# Shaping a minibinder for a STAS/SEC14 domain protein

Our target is a STAS/SEC14 domain-containing protein from Salinimonas, or possibly one domain of it: MFEAHGSFKATIHKNVLLVDIIGPWNLETAIEYQHFIEEITAPLVGSPWAMITDLYDWELYTPDCYPIIHQLVNKCIENGLQREAVVSPEKSVKRRPFQVDRAQYPQFTRSFFTQYDQARQWLAGQNFIAPEN

We start from this 70-residue minibinder: MSEEEIEKVIEKSKEKIKEFFGELGELKNVEVDEEERRATFIAEFSGEIIDVEFAISEDLEVEEEAIRIR

Computed backbone of the complex, before any changes:
Amino acid sequence: MFEAHGSFKATIHKNVLLVDIIGPWNLETAIEYQHFIEEITAPLVGSPWAMITDLYDWELYTPDCYPIIHQLVNKCIENGLQREAVVSPEKSVKRRPFQVDRAQYPQFTRSFFTQYDQARQWLAGQNFIAPEN
Amino acid sequence: MSEEEIEKVIEKSKEKIKEFFGELGELKNVEVDEEERRATFIAEFSGEIIDVEFAISEDLEVEEEAIRIR
Repeated sequence: MFEAHGSFKATIHKNVLLVDIIGPWNLETAIEYQHFIEEITAPLVGSPWAMITDLYDWELYTPDCYPIIHQLVNKCIENGLQREAVVSPEKSVKRRPFQVDRAQYPQFTRSFFTQYDQARQWLAGQNFIAPEN
Repeated sequence: MSEEEIEKVIEKSKEKIKEFFGELGELKNVEVDEEERRATFIAEFSGEIIDVEFAISEDLEVEEEAIRIR
């Protein structure tokens, strides 16, 4: 039992990566996500880009996912990721895994929003254009 | 499993929850399924109900198999 797999949807619009992470994740899902994100963002490497990560359908992940996701985000930053907008309910425990200090990357900023349009507008103010709903 | 072994599983599981969430939360339920070798915890953090399932090894170690929000 317990081959619970979360899932994800990820697309790129211009220089913005749009991600929905879905369900309860295990290590296998985190590794699939890592590989997929690295593949689809390869064309963005070398120039500034941004992302929106929607957590509304996400049900957390097991602890062994943390190192995989942490390492992935650091690699993305080194490859040009400058802004991540995280969309979730304001008081959700889902925000805790995303409240990680990355002071060694002063070029990177992560901000939290409760609505996609707020995230989109924040990115537009930084010259990263995500699609309208 | 003996009563003492079940207690050890529960205590180890609580330690894992504290490591993951930084706190134990408000425990709502604890069940140990000896046949399936699984421990299930329901805990509340800031109004959210979290379900944590552990696999129990033969030497009574526990590992998180699933975490979900209810």

The site combines loops and helices in two stretches of the target, E59 to Y66 and K91 to P97, with P24 nearby. The binder meets it mainly with helix 1 and strands 2 to 4. Nothing here is tested at the bench: structures and effects on binding are all model predictions. Each variant is built on, and compared with, the best design so far, which we call the template.

## Helix 1 and strand 4

We begin with I67R, which is predicted to weaken binding. On the binder's strand 4, I67 rests against target L60 and T62; with arginine, the model cannot place the binder reliably. A charged group probably makes a poor neighbour for that leucine. Isoleucine stays.

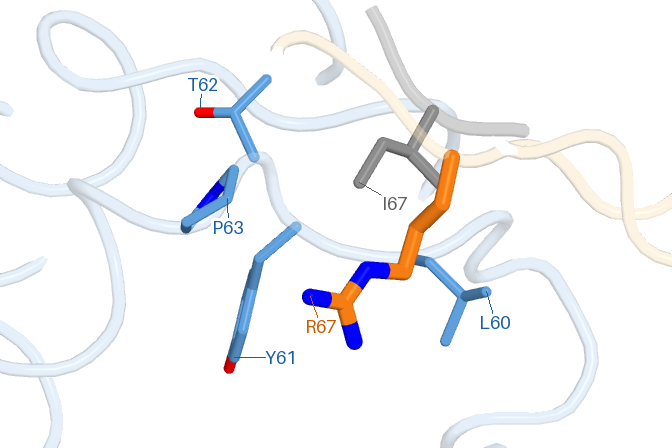
I67R beside target L60 and T62, with the old side chain in gray, the new one in orange and target residues in blue. These views use one predicted model apiece and draw its polar contacts as dashes; the description keeps to bonds found in a majority of the models.

F20W comes out ahead in the prediction and gives us a new template. The phenylalanine on helix 1 lies against target Y61 and P63. Tryptophan keeps both contacts and also reaches target Y66, so its larger ring plausibly covers more of this nonpolar patch.

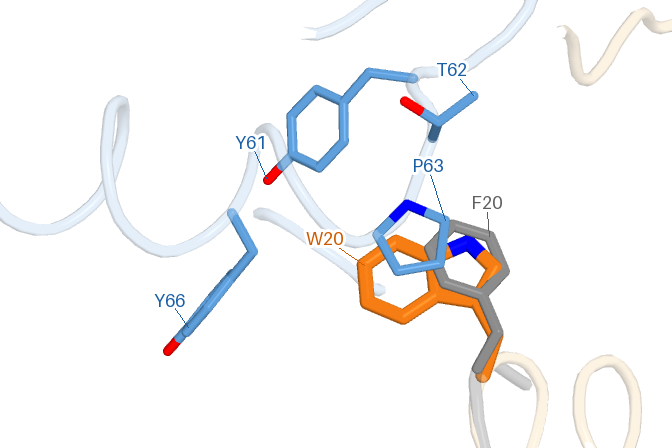
F20W with target Y61, P63 and Y66.

For E23L/E64R/E65K/A66E, the predicted effect is strongly negative. In the template, loop residue E23 forms a salt bridge with target R96. On strand 4, E64 meets target T62 and P63, E65 meets target F2 and H5, and A66 only grazes the surface. The variant has no convincing binding mode. A lost bridge or reversed charges could be responsible, but we cannot separate them.

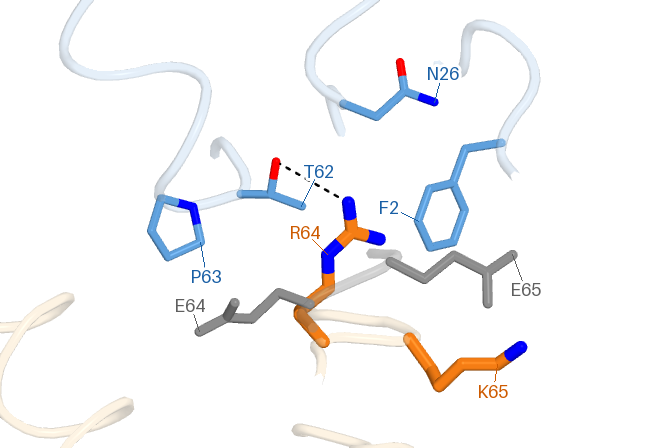
E64R and E65K with target F2, N26, T62 and P63.

F21L is predicted to be harmless but no improvement, so the template stands. This helix 1 phenylalanine touches target L60 and makes a backbone hydrogen bond to target R96. Leucine leans on target V93 instead, while binder W20 gains a hydrogen bond to the backbone of target Y61. Gains and losses seem to cancel.

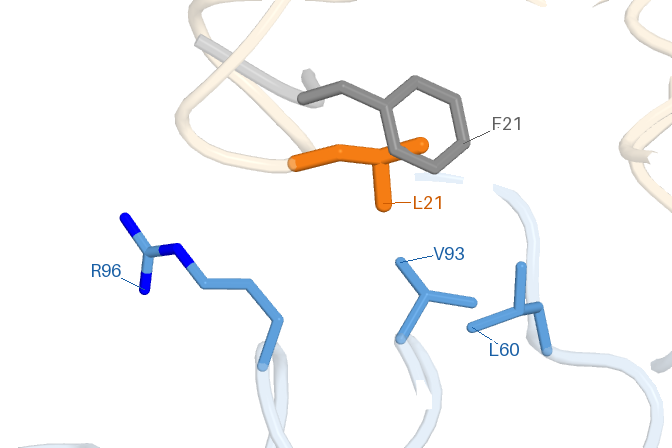
F21L among target L60, V93 and R96.

Next is A66Q, which is predicted to strengthen binding and joins the template. Alanine brushes target H5 and T62, and glutamine adds only a light touch on target P24. The benefit may be indirect, since binder R68, on the same strand, now forms a salt bridge with target E59.

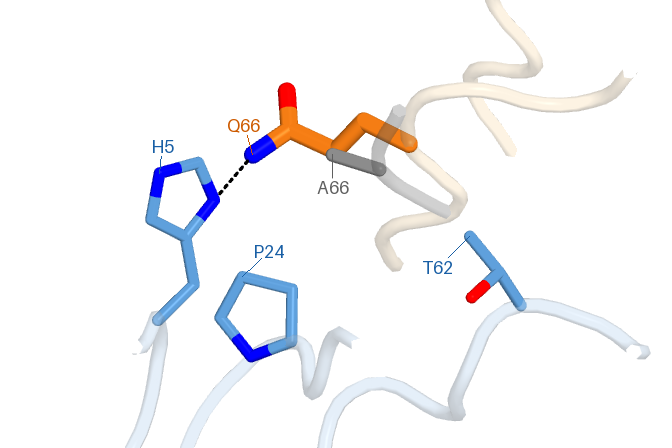
A66Q near target H5, P24 and T62.

E23A/E64G/E65Q/Q66L falls far behind in the prediction, and no dependable complex emerges. It removes the charge that pairs with target R96 and the side chain lying on target T62 and P63, while altering lighter contacts at binder positions 65 and 66. Glycine may also loosen the strand, though no single mutation can be blamed.

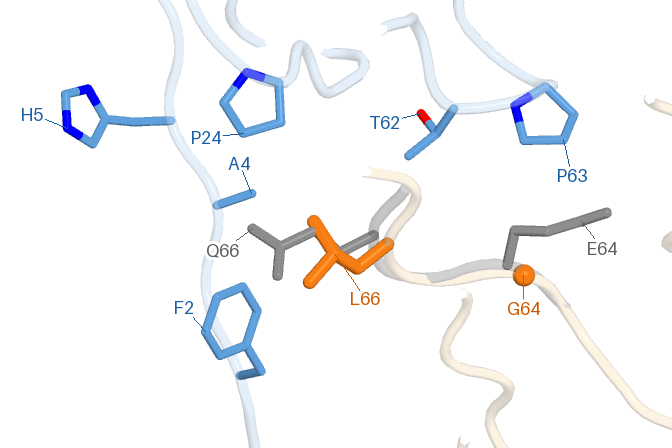
Q66L and E64G with target H5, P24, T62 and P63.

W20K is predicted to be very harmful. The ring that covers target Y61, P63 and Y66 is gone, and the binder's placement becomes uncertain. Lysine is long, but presumably too thin and too charged to stand in for a broad aromatic face.

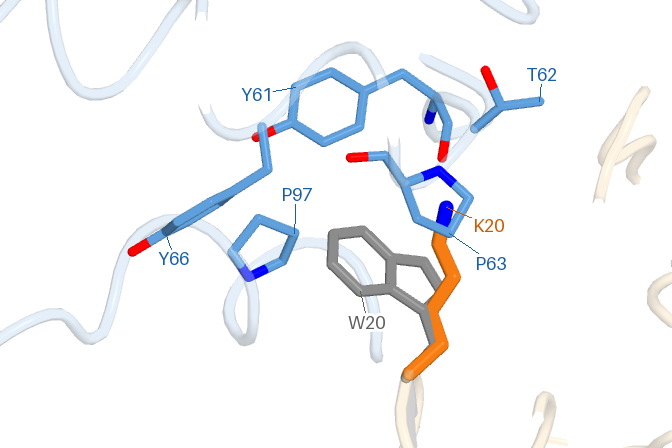
W20K, laid onto the template's pose, with target Y61, P63, Y66 and P97.

## The sheet and its helical neighbour

With G22T/E48Q/I67L/I69K, binding is predicted to weaken sharply. In the template, loop residue G22 skims target R96, and E48 on strand 3 hydrogen-bonds to target S92 and the backbone of V93. Binder I67 and I69 both lie against target L60. The variant finds no settled position, which could reflect disruption of the polar contacts, the nonpolar ones, or both.

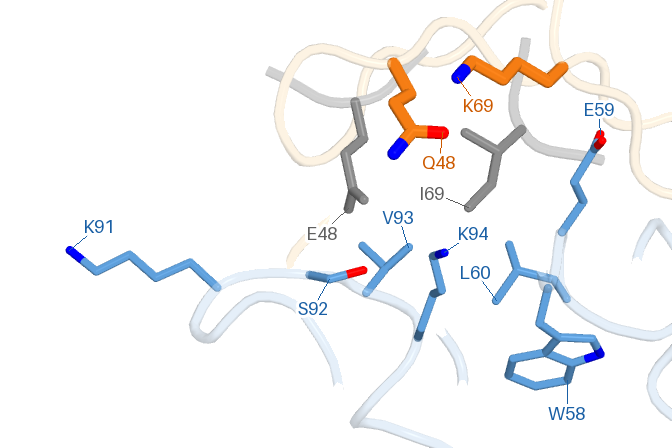
E48Q and I69K, laid onto the template's pose, with target E59, L60, S92, V93 and K94.

The predicted effect of E64I is strongly negative. Isoleucine touches target T62 and P63 just as glutamate does, so the local contacts do not explain it. Further along strand 4, I67 loses target T62 and R68 stops resting on target E59, hinting at a shift of the strand.

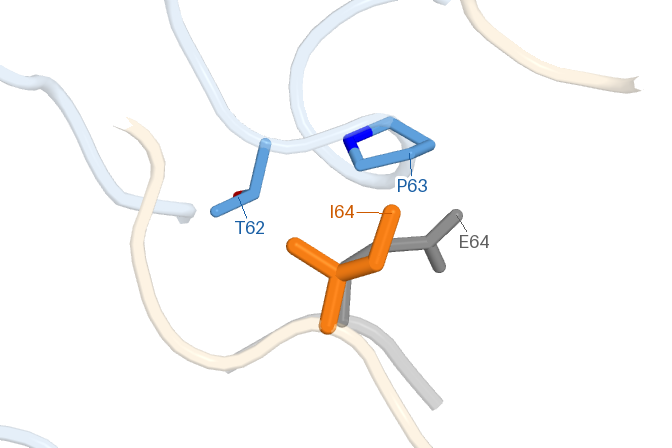
E64I against target T62 and P63.

I69R comes out far behind in the prediction. Near the binder's C terminus, I69 nestles among target E59, L60 and K94, and with arginine the model gives no trustworthy arrangement. Arginine could in principle pair with the glutamate, but this spot appears to prefer a compact nonpolar group, and the lysine may repel it.

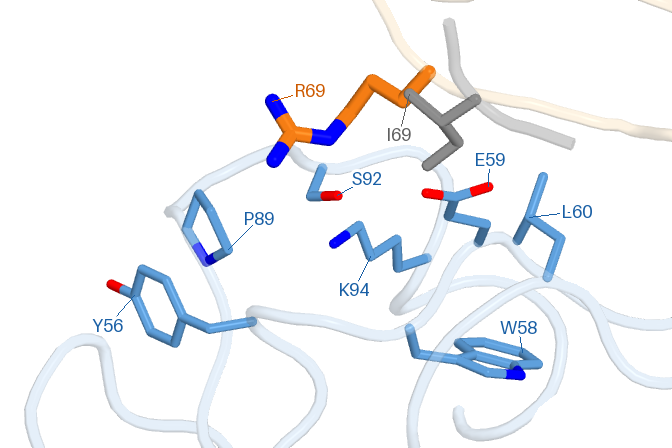
I69R with target W58, E59, L60 and K94.

W20F restores the starting residue and is predicted to weaken binding greatly. Phenylalanine holds on to target Y61 and P63 but falls short of Y66. This supports our reading that the position rewards reach as well as aromatic character.

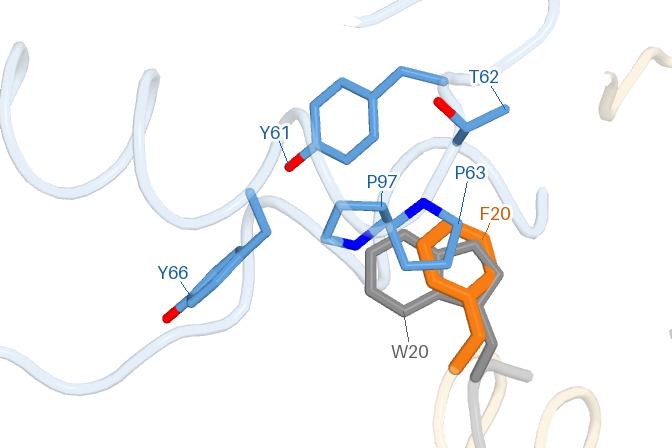
W20F with target Y61, P63, Y66 and P97.

R68S is predicted to be very harmful. The strand 4 arginine lies along target P24 and E59 and pairs with the latter's charge; the serine variant cannot be positioned with confidence. Serine has neither the length nor the charge, and this template seems to depend on one or both.

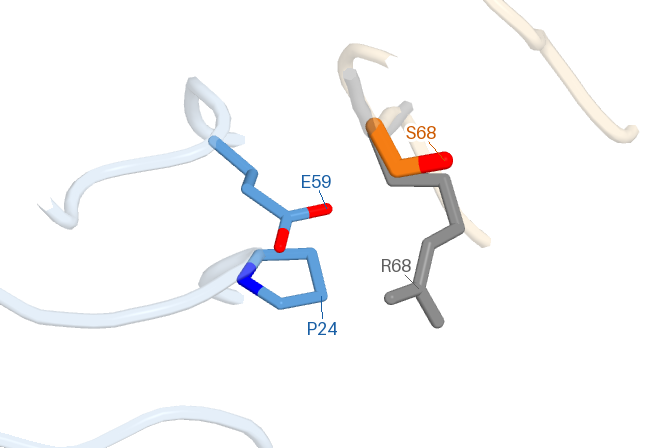
R68S beside target P24 and E59.

For F21L/E23D/E64I/I69V, the predicted effect is positive, and all four mutations enter the template. Binder L21 trades target L60 for V93, D23 preserves the salt bridge to target R96, and I64 keeps target P63 while releasing T62. Binder V69 retains the isoleucine's neighbours and shows a backbone hydrogen bond to target E59. Elsewhere, binder W20 hydrogen-bonds to the backbone of target Y61, and binder I50 gains target V93.

Notice that F21L alone is neutral in the prediction, and E64I alone very harmful. The combination may let the binder settle differently, but we cannot credit any one mutation.

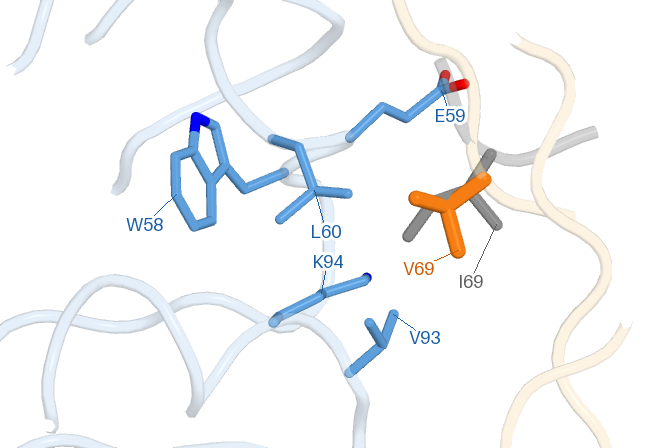
I69V among target E59, L60, V93 and K94.

## Around the sheet and its polar contacts

A43Y is predicted to be helpful, and we carry it forward. Neither residue at this strand 2 position makes steady contact with the target. Binder L21 picks up target L60 and binder S46 meets target K91, while binder L21 and D23 lose their bonds to target R96. Tyrosine may adjust the binder's own packing, but the contacts give no clear explanation.

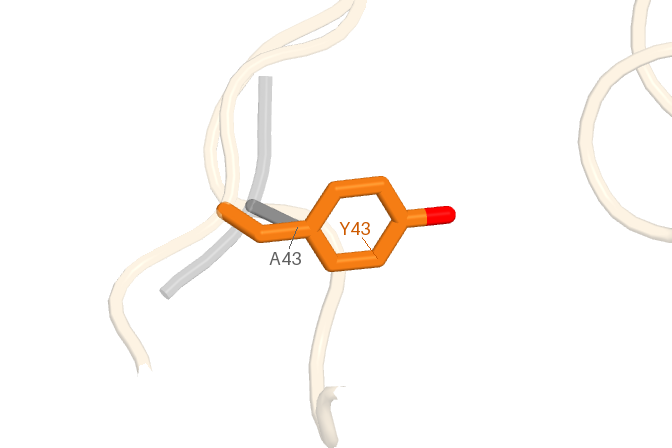
A43Y, with no target residue close enough to be drawn.

E63Q comes out about level in the prediction, so we keep glutamate. On strand 4, it sits near the like charge of target D64, which glutamine only brushes. Removing a repulsion sounds useful, but perhaps solvent already screens this one.

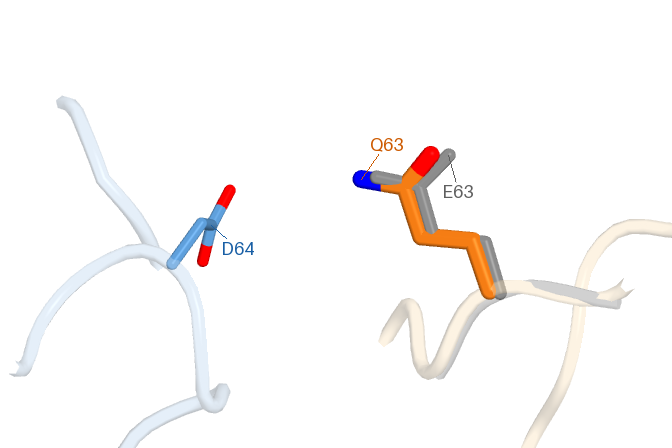
E63Q near target D64.

K18S/W20R/E48L/R68V has a strongly negative predicted effect, leaving no reliable model of the complex. In this template, K18 on helix 1 has no lasting target contact, and R68 only skims target P24 and E59. Binder W20 spreads across the patch around target Y61, and binder E48 hydrogen-bonds to target S92 and V93. Their loss is the likelier cause, although this variant cannot establish that.

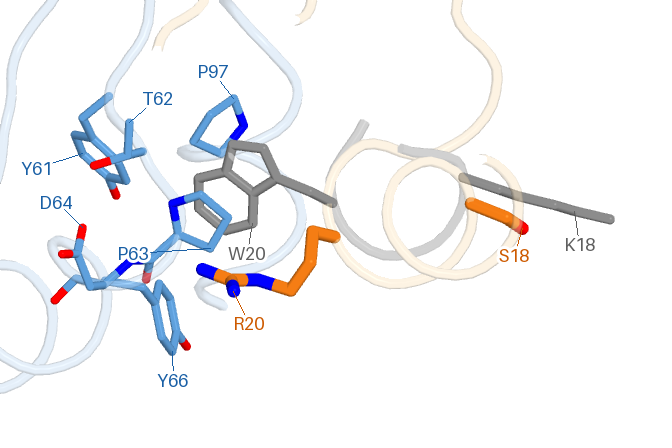
W20R and K18S, laid onto the template's pose, with target Y61, P63, Y66 and P97.

E48L on its own is predicted to weaken binding severely. Leucine's side chain cannot accept hydrogen bonds from target S92 or the backbone of V93, and the binder loses its well-defined placement. The glutamate therefore looks like a polar anchor, and it stays.

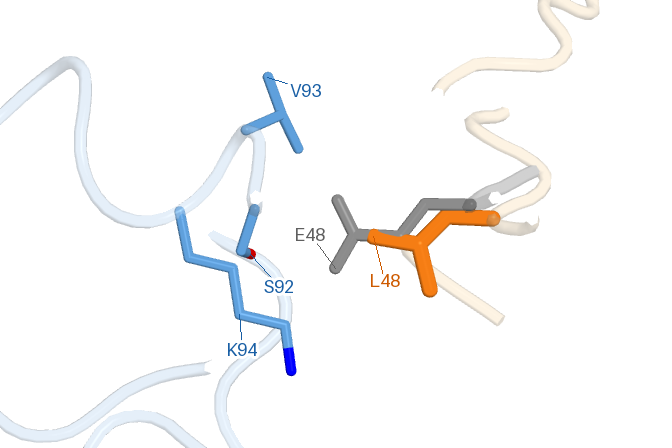
E48L, laid onto the template's pose, with target S92, V93 and K94.

## The whole interface

The best design carries F20W/F21L/E23D/A43Y/E64I/A66Q/I69V. It comes out far ahead of the start in the prediction, with a confidently modelled interface.

Here is its sequence: MSEEEIEKVIEKSKEKIKEWLGDLGELKNVEVDEEERRATFIYEFSGEIIDVEFAISEDLEVEIEQIRVR

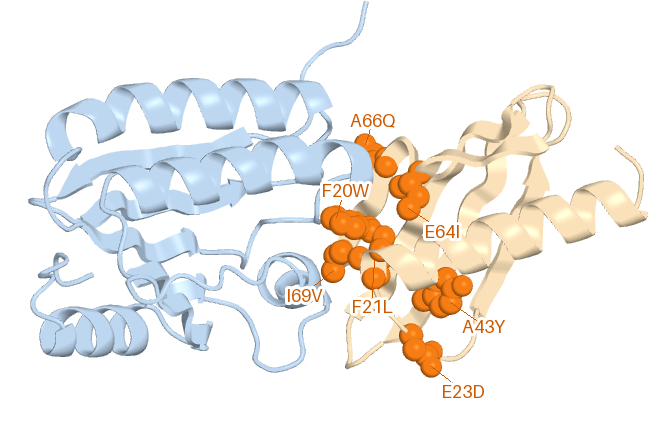
The final complex, with the target in pale blue, the binder in pale orange and side chains that differ from the start as orange spheres.

So what does this target want? The predictions favor tryptophan at binder position 20, spanning target Y61, T62, P63, Y66 and P97, and glutamate at 48, hydrogen-bonding to target S92 and the V93 backbone. Around target L60 and V93 they favor nonpolar side chains, here binder L21, I50, I67 and V69. Glutamine at binder position 66 and tyrosine at 43 also help, perhaps indirectly.

The predictions argue against positive charge at binder positions 20, 67 and 69, a smaller ring at 20, leucine at 48 and serine at 68. Neutralizing binder E63 offers no computed gain, and the salt bridge to target R96 appears dispensable. Isoleucine at binder position 64 is favored only in company with other mutations, so judge that position together with the rest of the interface.